User: The surface this minibinder covers is mostly loops, with a few helix and strand residues, on flavodoxin from Candidatus Bathyarchaeota archaeon BA1.

Target: MKALVVYYSETGNTEKVAEAIASGLRTVAKRLDEEDAEFVVIGTPVHGGEPVEQVMDFIKKTAAKKAAVFWTCAENPGDTPEILERELRKRGIEVVGKLDIRVGRRPPTEDHLKRSKEFGESLLSRI

Starting binder: NSRTFRIVSKIVRAIALSIAEALGLSLSELIPILEFILDRVPEGSLASQVLADNIEYVQDLRAERRARRGGRGRRRRDD

A model of the two together, with the target as the first chain:
Amino acid sequence: MKALVVYYSETGNTEKVAEAIASGLRTVAKRLDEEDAEFVVIGTPVHGGEPVEQVMDFIKKTAAKKAAVFWTCAENPGDTPEILERELRKRGIEVVGKLDIRVGRRPPTEDHLKRSKEFGESLLSRI
Amino acid sequence: NSRTFRIVSKIVRAIALSIAEALGLSLSELIPILEFILDRVPEGSLASQVLADNIEYVQDLRAERRARRGGRGRRRRDD
């Protein structure tokens, strides 16, 4: 099964987490709209307790059959997990994992990146 | 209370950006002001969560505006 990590990132924090997940999943991280896959790990920063619109647009168009989600936020993810899950389920896409990384104003720590890689490794048995 | 956080965070965003525009502050000048306020509110409070979210939002907005102008050479301050 083809797997990718796809993300939206402006400051690079979501990108660094995405790259760590991709390392554990033995794949690559791509920005939204570059490439799609049968299994996607979808990443978003949290703005005002929600996923960014660009990620919501990707979920509406993806051909993926299975997904995992992750988000980066300073302190409060708001409704981001529920919104991502609901939208993926509306598309009939199975959600097999979720990762909450509390990083927003500062670069990810080594512990954040370790947890991200371990998350990616955990997904290998589910694709 | 995730609904309250979502609503308040968006209101504070609109106010902060409007004030920055009215005062002629760049996004780079707005961020330390928000950080100064954040350092003076209780940890874990709604105020802390809203400010931290908005600092991240303004950092992302600044990065996006810098990327639109191209990444070669020196970057200009965002408004």
């Amino acid at each position: 099964m083809k797997a990718l990590v796809v993300y939206y990132s402006e400051t690079g924090n979501t990108e660094k987490v995405a790259e760590a997940i991709a390392s554990g999943l033995r794949t690559v991280a791509k920005r939204l709209d570059e490439e799609d896959a049968e299994f996607v790990v979808i990443g978003t920063p949290v703005h005002g307790g929600e996923p960014v619109e660009q990620v919501m647009d990707f979920i509406k168009k993806t051909a993926a059959k299975k997904a995992a989600v992750f988000w980066t936020c300073a302190e409060n993810p708001g409704d981001t997990p529920e919104i991502l899950e609901r939208e993926l389920r509306k598309r009939g896409i199975e959600v097999v994992g979720k990762l909450d990384i509390r990083v927003g104003r500062r670069p990810p720590t080594e512990d954040h990146l370790k947890r991200s890689k371990e998350f990616g490794e955990s997904l290998l048995s589910r694709i | 209370n995730s609904r309250t956080f979502r609503i308040v965070s968006k209101i504070v965003r609109a106010i902060a950006l409007s004030i920055a525009e009215a005062l002629g502050l760049s996004l780079s000048e707005l961020i330390p002001i928000l950080e100064f306020i954040l350092d003076r509110v209780p940890e874990g409070s709604l105020a802390s969560q809203v400010l931290a979210d908005n600092i991240e939002y303004v950092q992302d907005l600044r990065a996006e505006r810098r990327a639109r102008r191209g990444g070669r050479g020196r970057r200009r301050r965002d408004d």

How do the two meet?

Reply: The binder's first helix sets F5 against target G49, N76 and G78, while its R6 forms salt bridges with target E50 and D79. The second helix meets target R105, and the third runs across the loops carrying target E75, H47 and E10. Every structure and outcome here is computed, with no laboratory measurement behind it. Each step is compared with the working design, the best one so far.

User: Binder D60, in the third helix, rests against target E10, T11 and H47, hydrogen bonding to T11 and H47. What does D60N do?

Reply: The variant is expected to be a weaker binder, and it has no reliable modelled placement. Asparagine keeps roughly the shape of aspartate but is neutral, so the charge or the pattern of hydrogen bond acceptors probably matters.

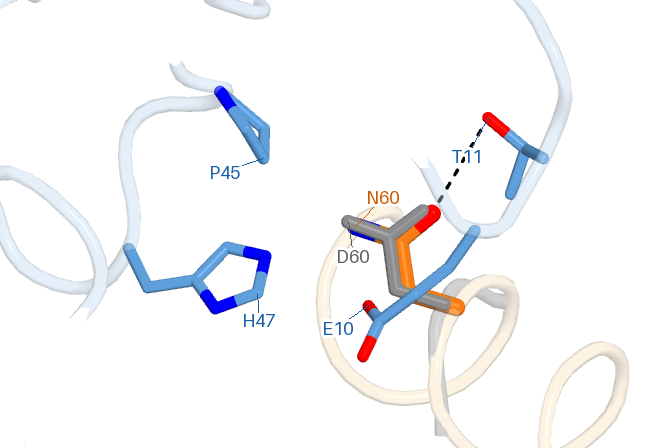
D60N is shown with target E10, T11, P45 and H47, with the old side chain gray, the new one orange and target residues blue. Each close-up shows one of several predicted models, with close polar atoms joined by dashes; the description keeps to bonds found in a majority of the models.

User: In the second helix, binder E35 forms a salt bridge with target R105. What about E35S?

Reply: The predicted effect is neutral, so E35 stays. Serine only grazes R105, which suggests that this salt bridge contributes little.

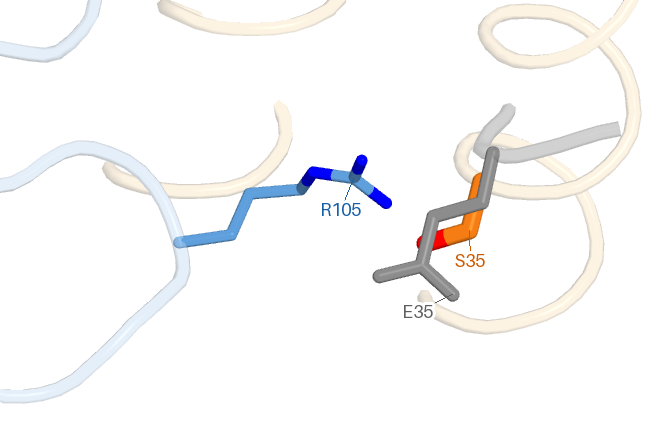
E35S is shown beside target R105.

User: Binder L38 leans on target R105, loop residue G44 brushes target E75, and D53 hydrogen bonds to the target's G48 backbone. How does L38V+G44A+D53L fare?

Reply: It is strongly disfavored by the calculation, and its position on the target is uncertain. Leucine cannot make the aspartate's hydrogen bond, but any of the three substitutions could be responsible.

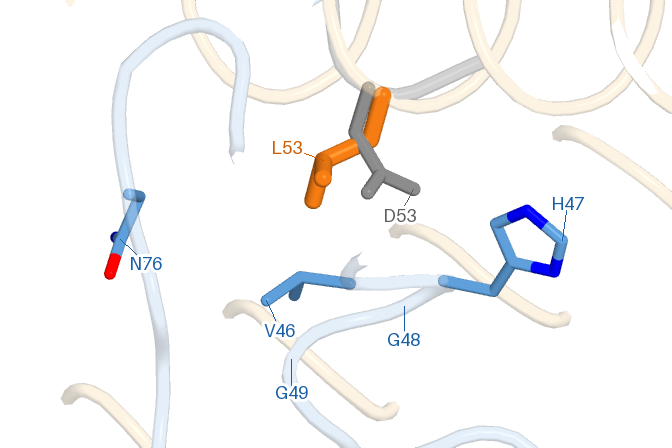
D53L is overlaid on the earlier pose, near target H47, G48 and G49.

User: In the binder's third helix, D53 and E56 hydrogen bond to the backbones of target G48 and A74 respectively, and A63 touches target E10 and T11. What follows from D53R+E56R+A63L?

Reply: This is predicted to destabilize the complex greatly, and no dependable arrangement emerges. Larger side chains may crowd the target's loops, though their separate effects are unresolved.

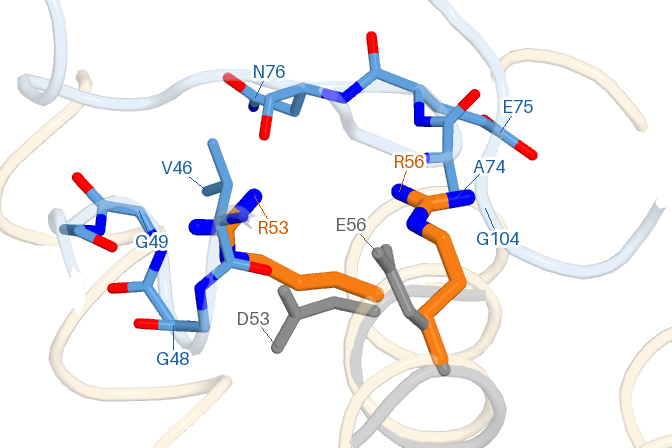
E56R and D53R are overlaid on the earlier pose, near target G48, A74 and E75.

User: Binder K10, in the first helix, makes a salt bridge with target E50. What happens with K10S?

Reply: The predicted effect is negative. The new contacts are uncertain, but serine is short and uncharged, so losing the pairing with E50 is a likely cause.

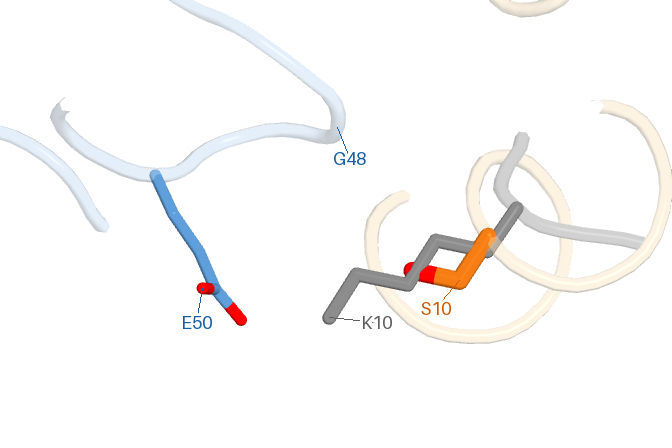
K10S appears with target G48 and E50.

User: Returning to binder E35 and its salt bridge with target R105, what does E35D do?

Reply: Predicted binding is about the same, and the substitution is not kept. Aspartate still pairs with R105. Since serine does about as well, this position seems tolerant.

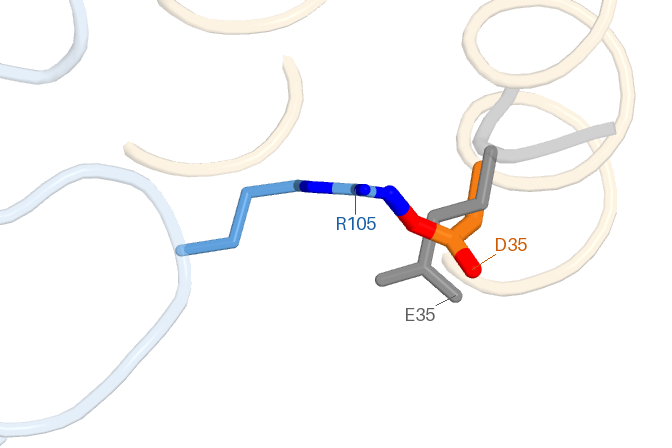
E35D appears beside target R105.

User: And D60Q, at the binder aspartate that hydrogen bonds to target T11 and H47?

Reply: It is disfavored by the calculation, with no trustworthy placement. Neutral amides of both lengths fall short, which again points toward a preference for the carboxylate.

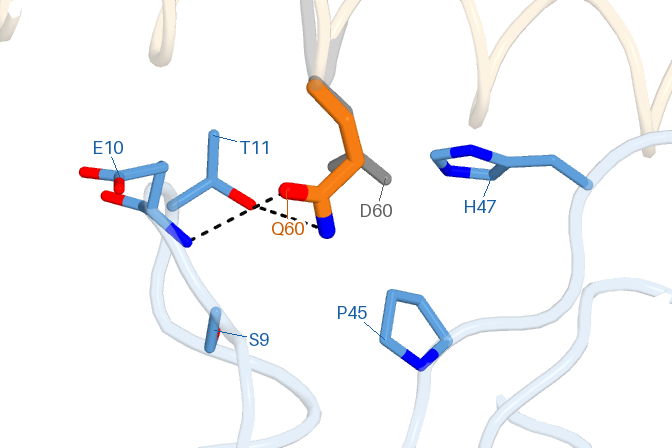
D60Q is drawn among target E10, T11, P45 and H47.

User: Binder Y57, in the third helix, lies against target H47. What is the effect of Y57K?

Reply: The variant is expected to be a much weaker binder. Its contacts cannot be read reliably, but a flexible, charged lysine is probably a poor replacement for a flat ring against histidine.

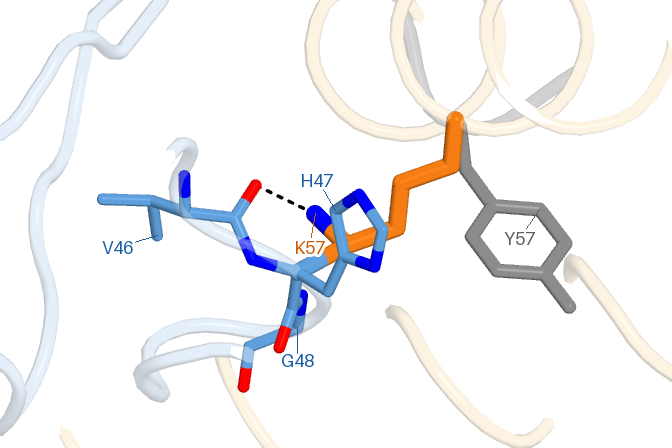
Y57K is shown with target V46, H47 and G48.

User: Binder E56 hydrogen bonds to the target's A74 backbone. What does E56R do alone?

Reply: It is predicted to stabilize the complex and enters the working design. Arginine hydrogen bonds to the backbone and side chain of target T72 and lies against C73 and A74, so its reach probably fills this site better. The earlier loss with D53R+E56R+A63L therefore seems to come from the other substitutions or from the combination.

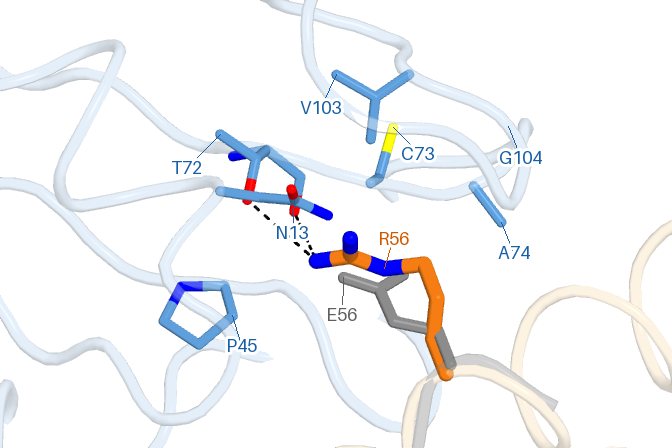
E56R is drawn with target T72, C73 and A74.

User: Binder S48 now only brushes target E75, D60 still hydrogen bonds to target T11 and H47, and loop residue D78 has no lasting contact. What about S48D+D60E+D78N?

Reply: The predicted effect is strongly negative. Binder D48 puts a like charge near target E75, and N78 stays uninvolved. Binder E60 touches target T11, P45 and H47 but hydrogen bonds only to H47. Elsewhere, binder D39 loses its salt bridge with target R105, and binder Q49 its packing against E75. Repulsion and an overlong side chain at position 60 may both contribute, but neither is isolated.

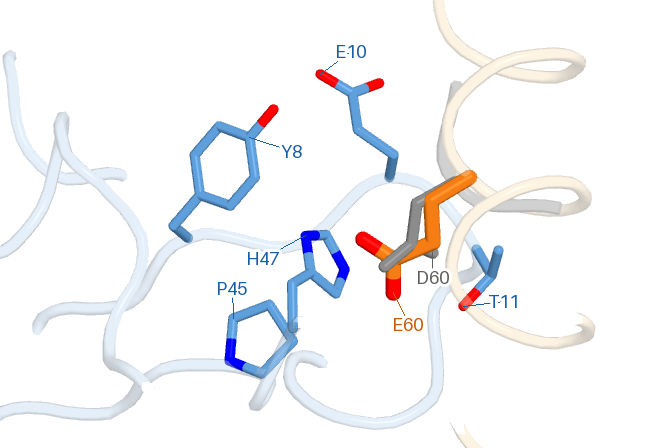
D60E appears among target E10, T11, P45 and H47.

User: Binder R13, in the first helix, makes only glancing contact with target H47 and G48. How does R13S fare?

Reply: It is heavily disfavored by the calculation, which finds no convincing placement. Such light contacts do not explain so large an effect.

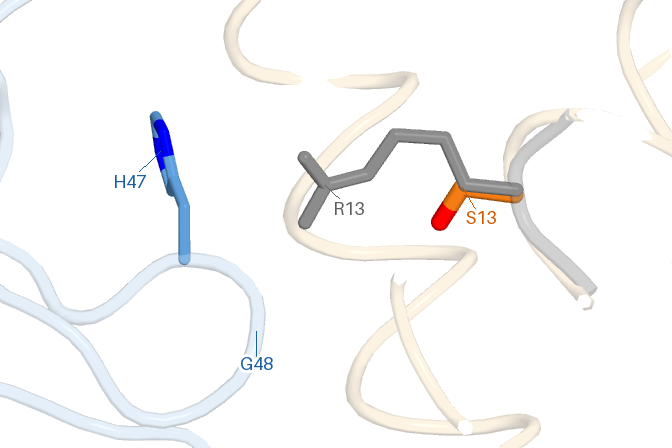
R13S is overlaid on the earlier pose, beside target H47 and G48.

User: Binder E64, in the third helix, sits against target E10. What does E64R do?

Reply: This variant is expected to be a stronger binder, so R64 joins R56 in the working design. Arginine also rests against E10. No salt bridge is modelled, but replacing a negative charge with a positive one beside a glutamate plausibly relieves repulsion.

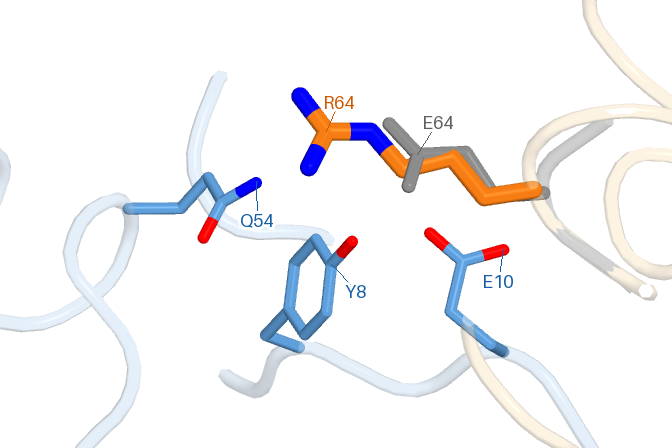
E64R is shown with target Y8, E10 and Q54.

User: Binder R74 lies in the tail, with no persistent target contact. What about R74M?

Reply: The predicted effect is negligible, and R74 stays. Methionine makes no lasting contact either, which probably accounts for the indifference.

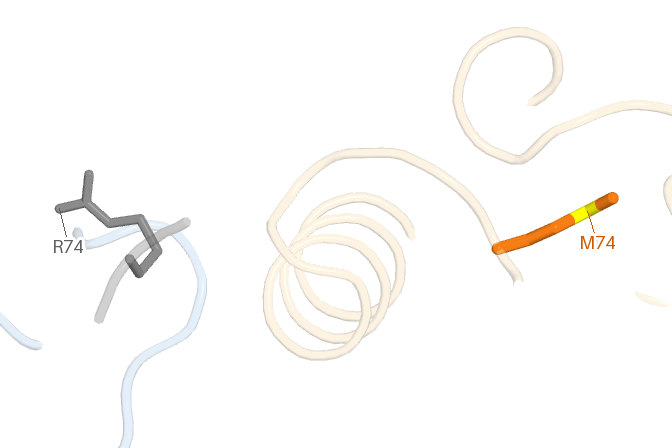
R74M is shown with the old binder overlaid on the new pose and no target residue nearby.

User: Binder F5 touches target G49, N76 and G78. Binder Q49 touches target E75 and hydrogen bonds to N76, while binder R56 engages target T72, C73 and A74. What comes of F5Q+Q49L+R56F?

Reply: The set is predicted to destabilize the complex severely, leaving its geometry uncertain. It removes a ring at position 5 and side-chain hydrogen bonding at 49 and 56. Any of these losses could matter, and this step cannot separate them.

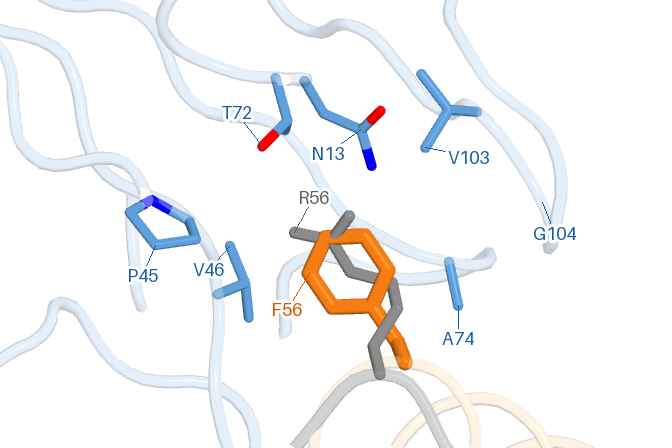
R56F is drawn with target P45, T72, A74 and V103.

User: Binder S26 is in a loop and does not regularly meet the target. What does S26T do?

Reply: It is neither favored nor disfavored by the calculation, so the working design is unchanged. Threonine is chemically similar and likewise stays off the interface.

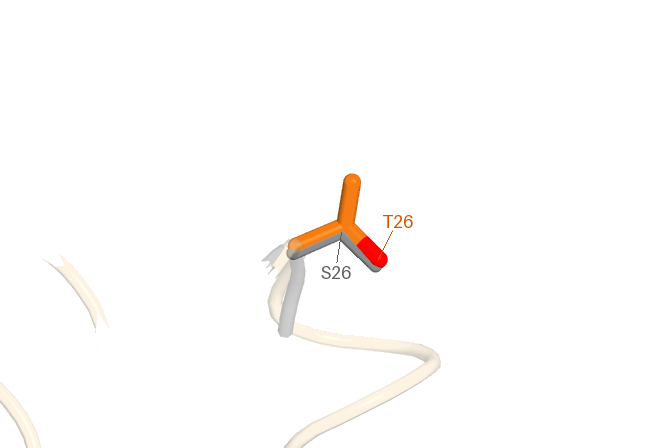
S26T is shown with no target residue close enough to draw.

User: And R77E, at a binder tail position without a stable target contact?

Reply: Expected binding hardly changes, and R77 remains. Glutamate finds no steady partner either, so the charge here seems to matter little.

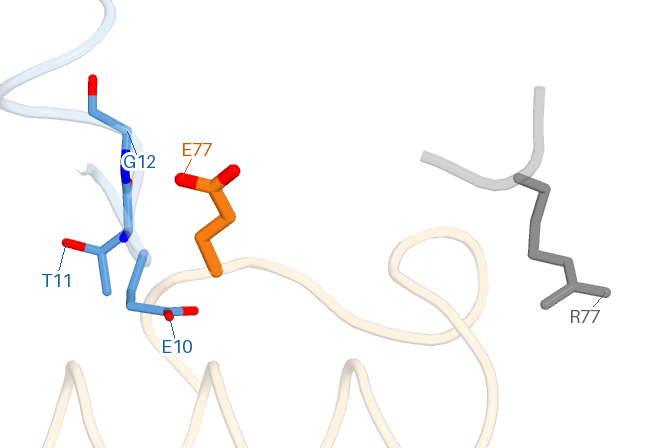
R77E appears with target E10, T11 and G12, the old binder overlaid on the new pose.

User: Binder L23, in the first helix, and S26 lack consistent target contacts, while R56 hydrogen bonds to target T72 and touches C73 and A74. How does L23Q+S26T+R56Y fare?

Reply: The predicted effect is positive, and all three substitutions are carried forward. Binder Q23 and T26 remain off the interface. Y56 nestles against target P45, T72, C73, A74 and V103 and hydrogen bonds to T72. A ring that broadens nonpolar packing while offering a hydroxyl is the likeliest explanation, especially as S26T alone is neutral. Still, R56Y is not isolated, and L23Q may contribute.

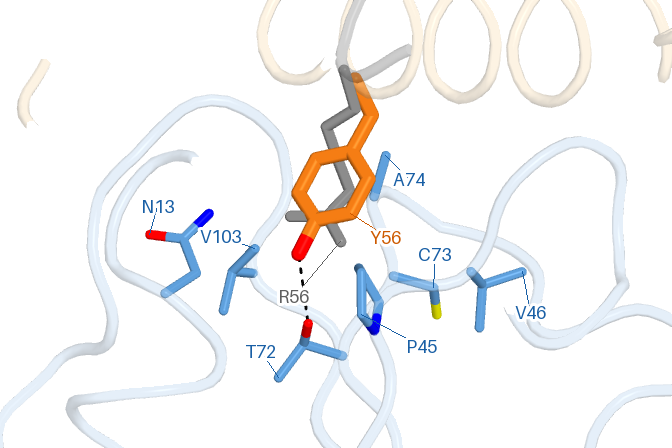
R56Y is shown among target P45, T72, C73, A74 and V103.

User: Which design is best overall?

Reply: The one carrying L23Q+S26T+E56Y+E64R relative to the start, which is expected to be a much stronger binder than the starting design and has a confidently modelled interface.

Final binder: NSRTFRIVSKIVRAIALSIAEAQGLTLSELIPILEFILDRVPEGSLASQVLADNIYYVQDLRARRRARRGGRGRRRRDD

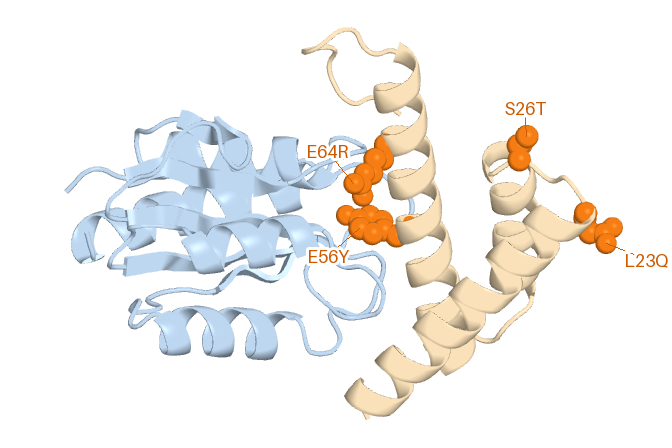
The whole final complex shows the target in pale blue and the binder in pale orange, with side chains that differ from the start as orange spheres.

User: What does this target want from a binder?

Reply: The predictions favor a third helix fitted closely to the target's loops. At binder position 56 they prefer a large side chain that both packs and hydrogen bonds to target T72, such as arginine or, apparently, tyrosine. They also favor tyrosine at 57 against target H47, aspartate at 60 facing target T11 and H47, and arginine over glutamate at 64 beside target E10.

In the binder's first helix, they favor keeping K10 opposite target E50, and R13 despite its slight contact. Binder F5, L38 and A63 supply packing, and S48, Q49 and D53 supply hydrogen bonds, although these are changed only in groups. The salt bridges of binder R6 and D39 are not probed directly.

Binder positions 26, 35, 74 and 77 tolerate the substitutions tried. The predictions argue against neutral amides at 60, lysine at 57, serine at 10 or 13 and, more tentatively, an acidic side chain at 48 next to target E75.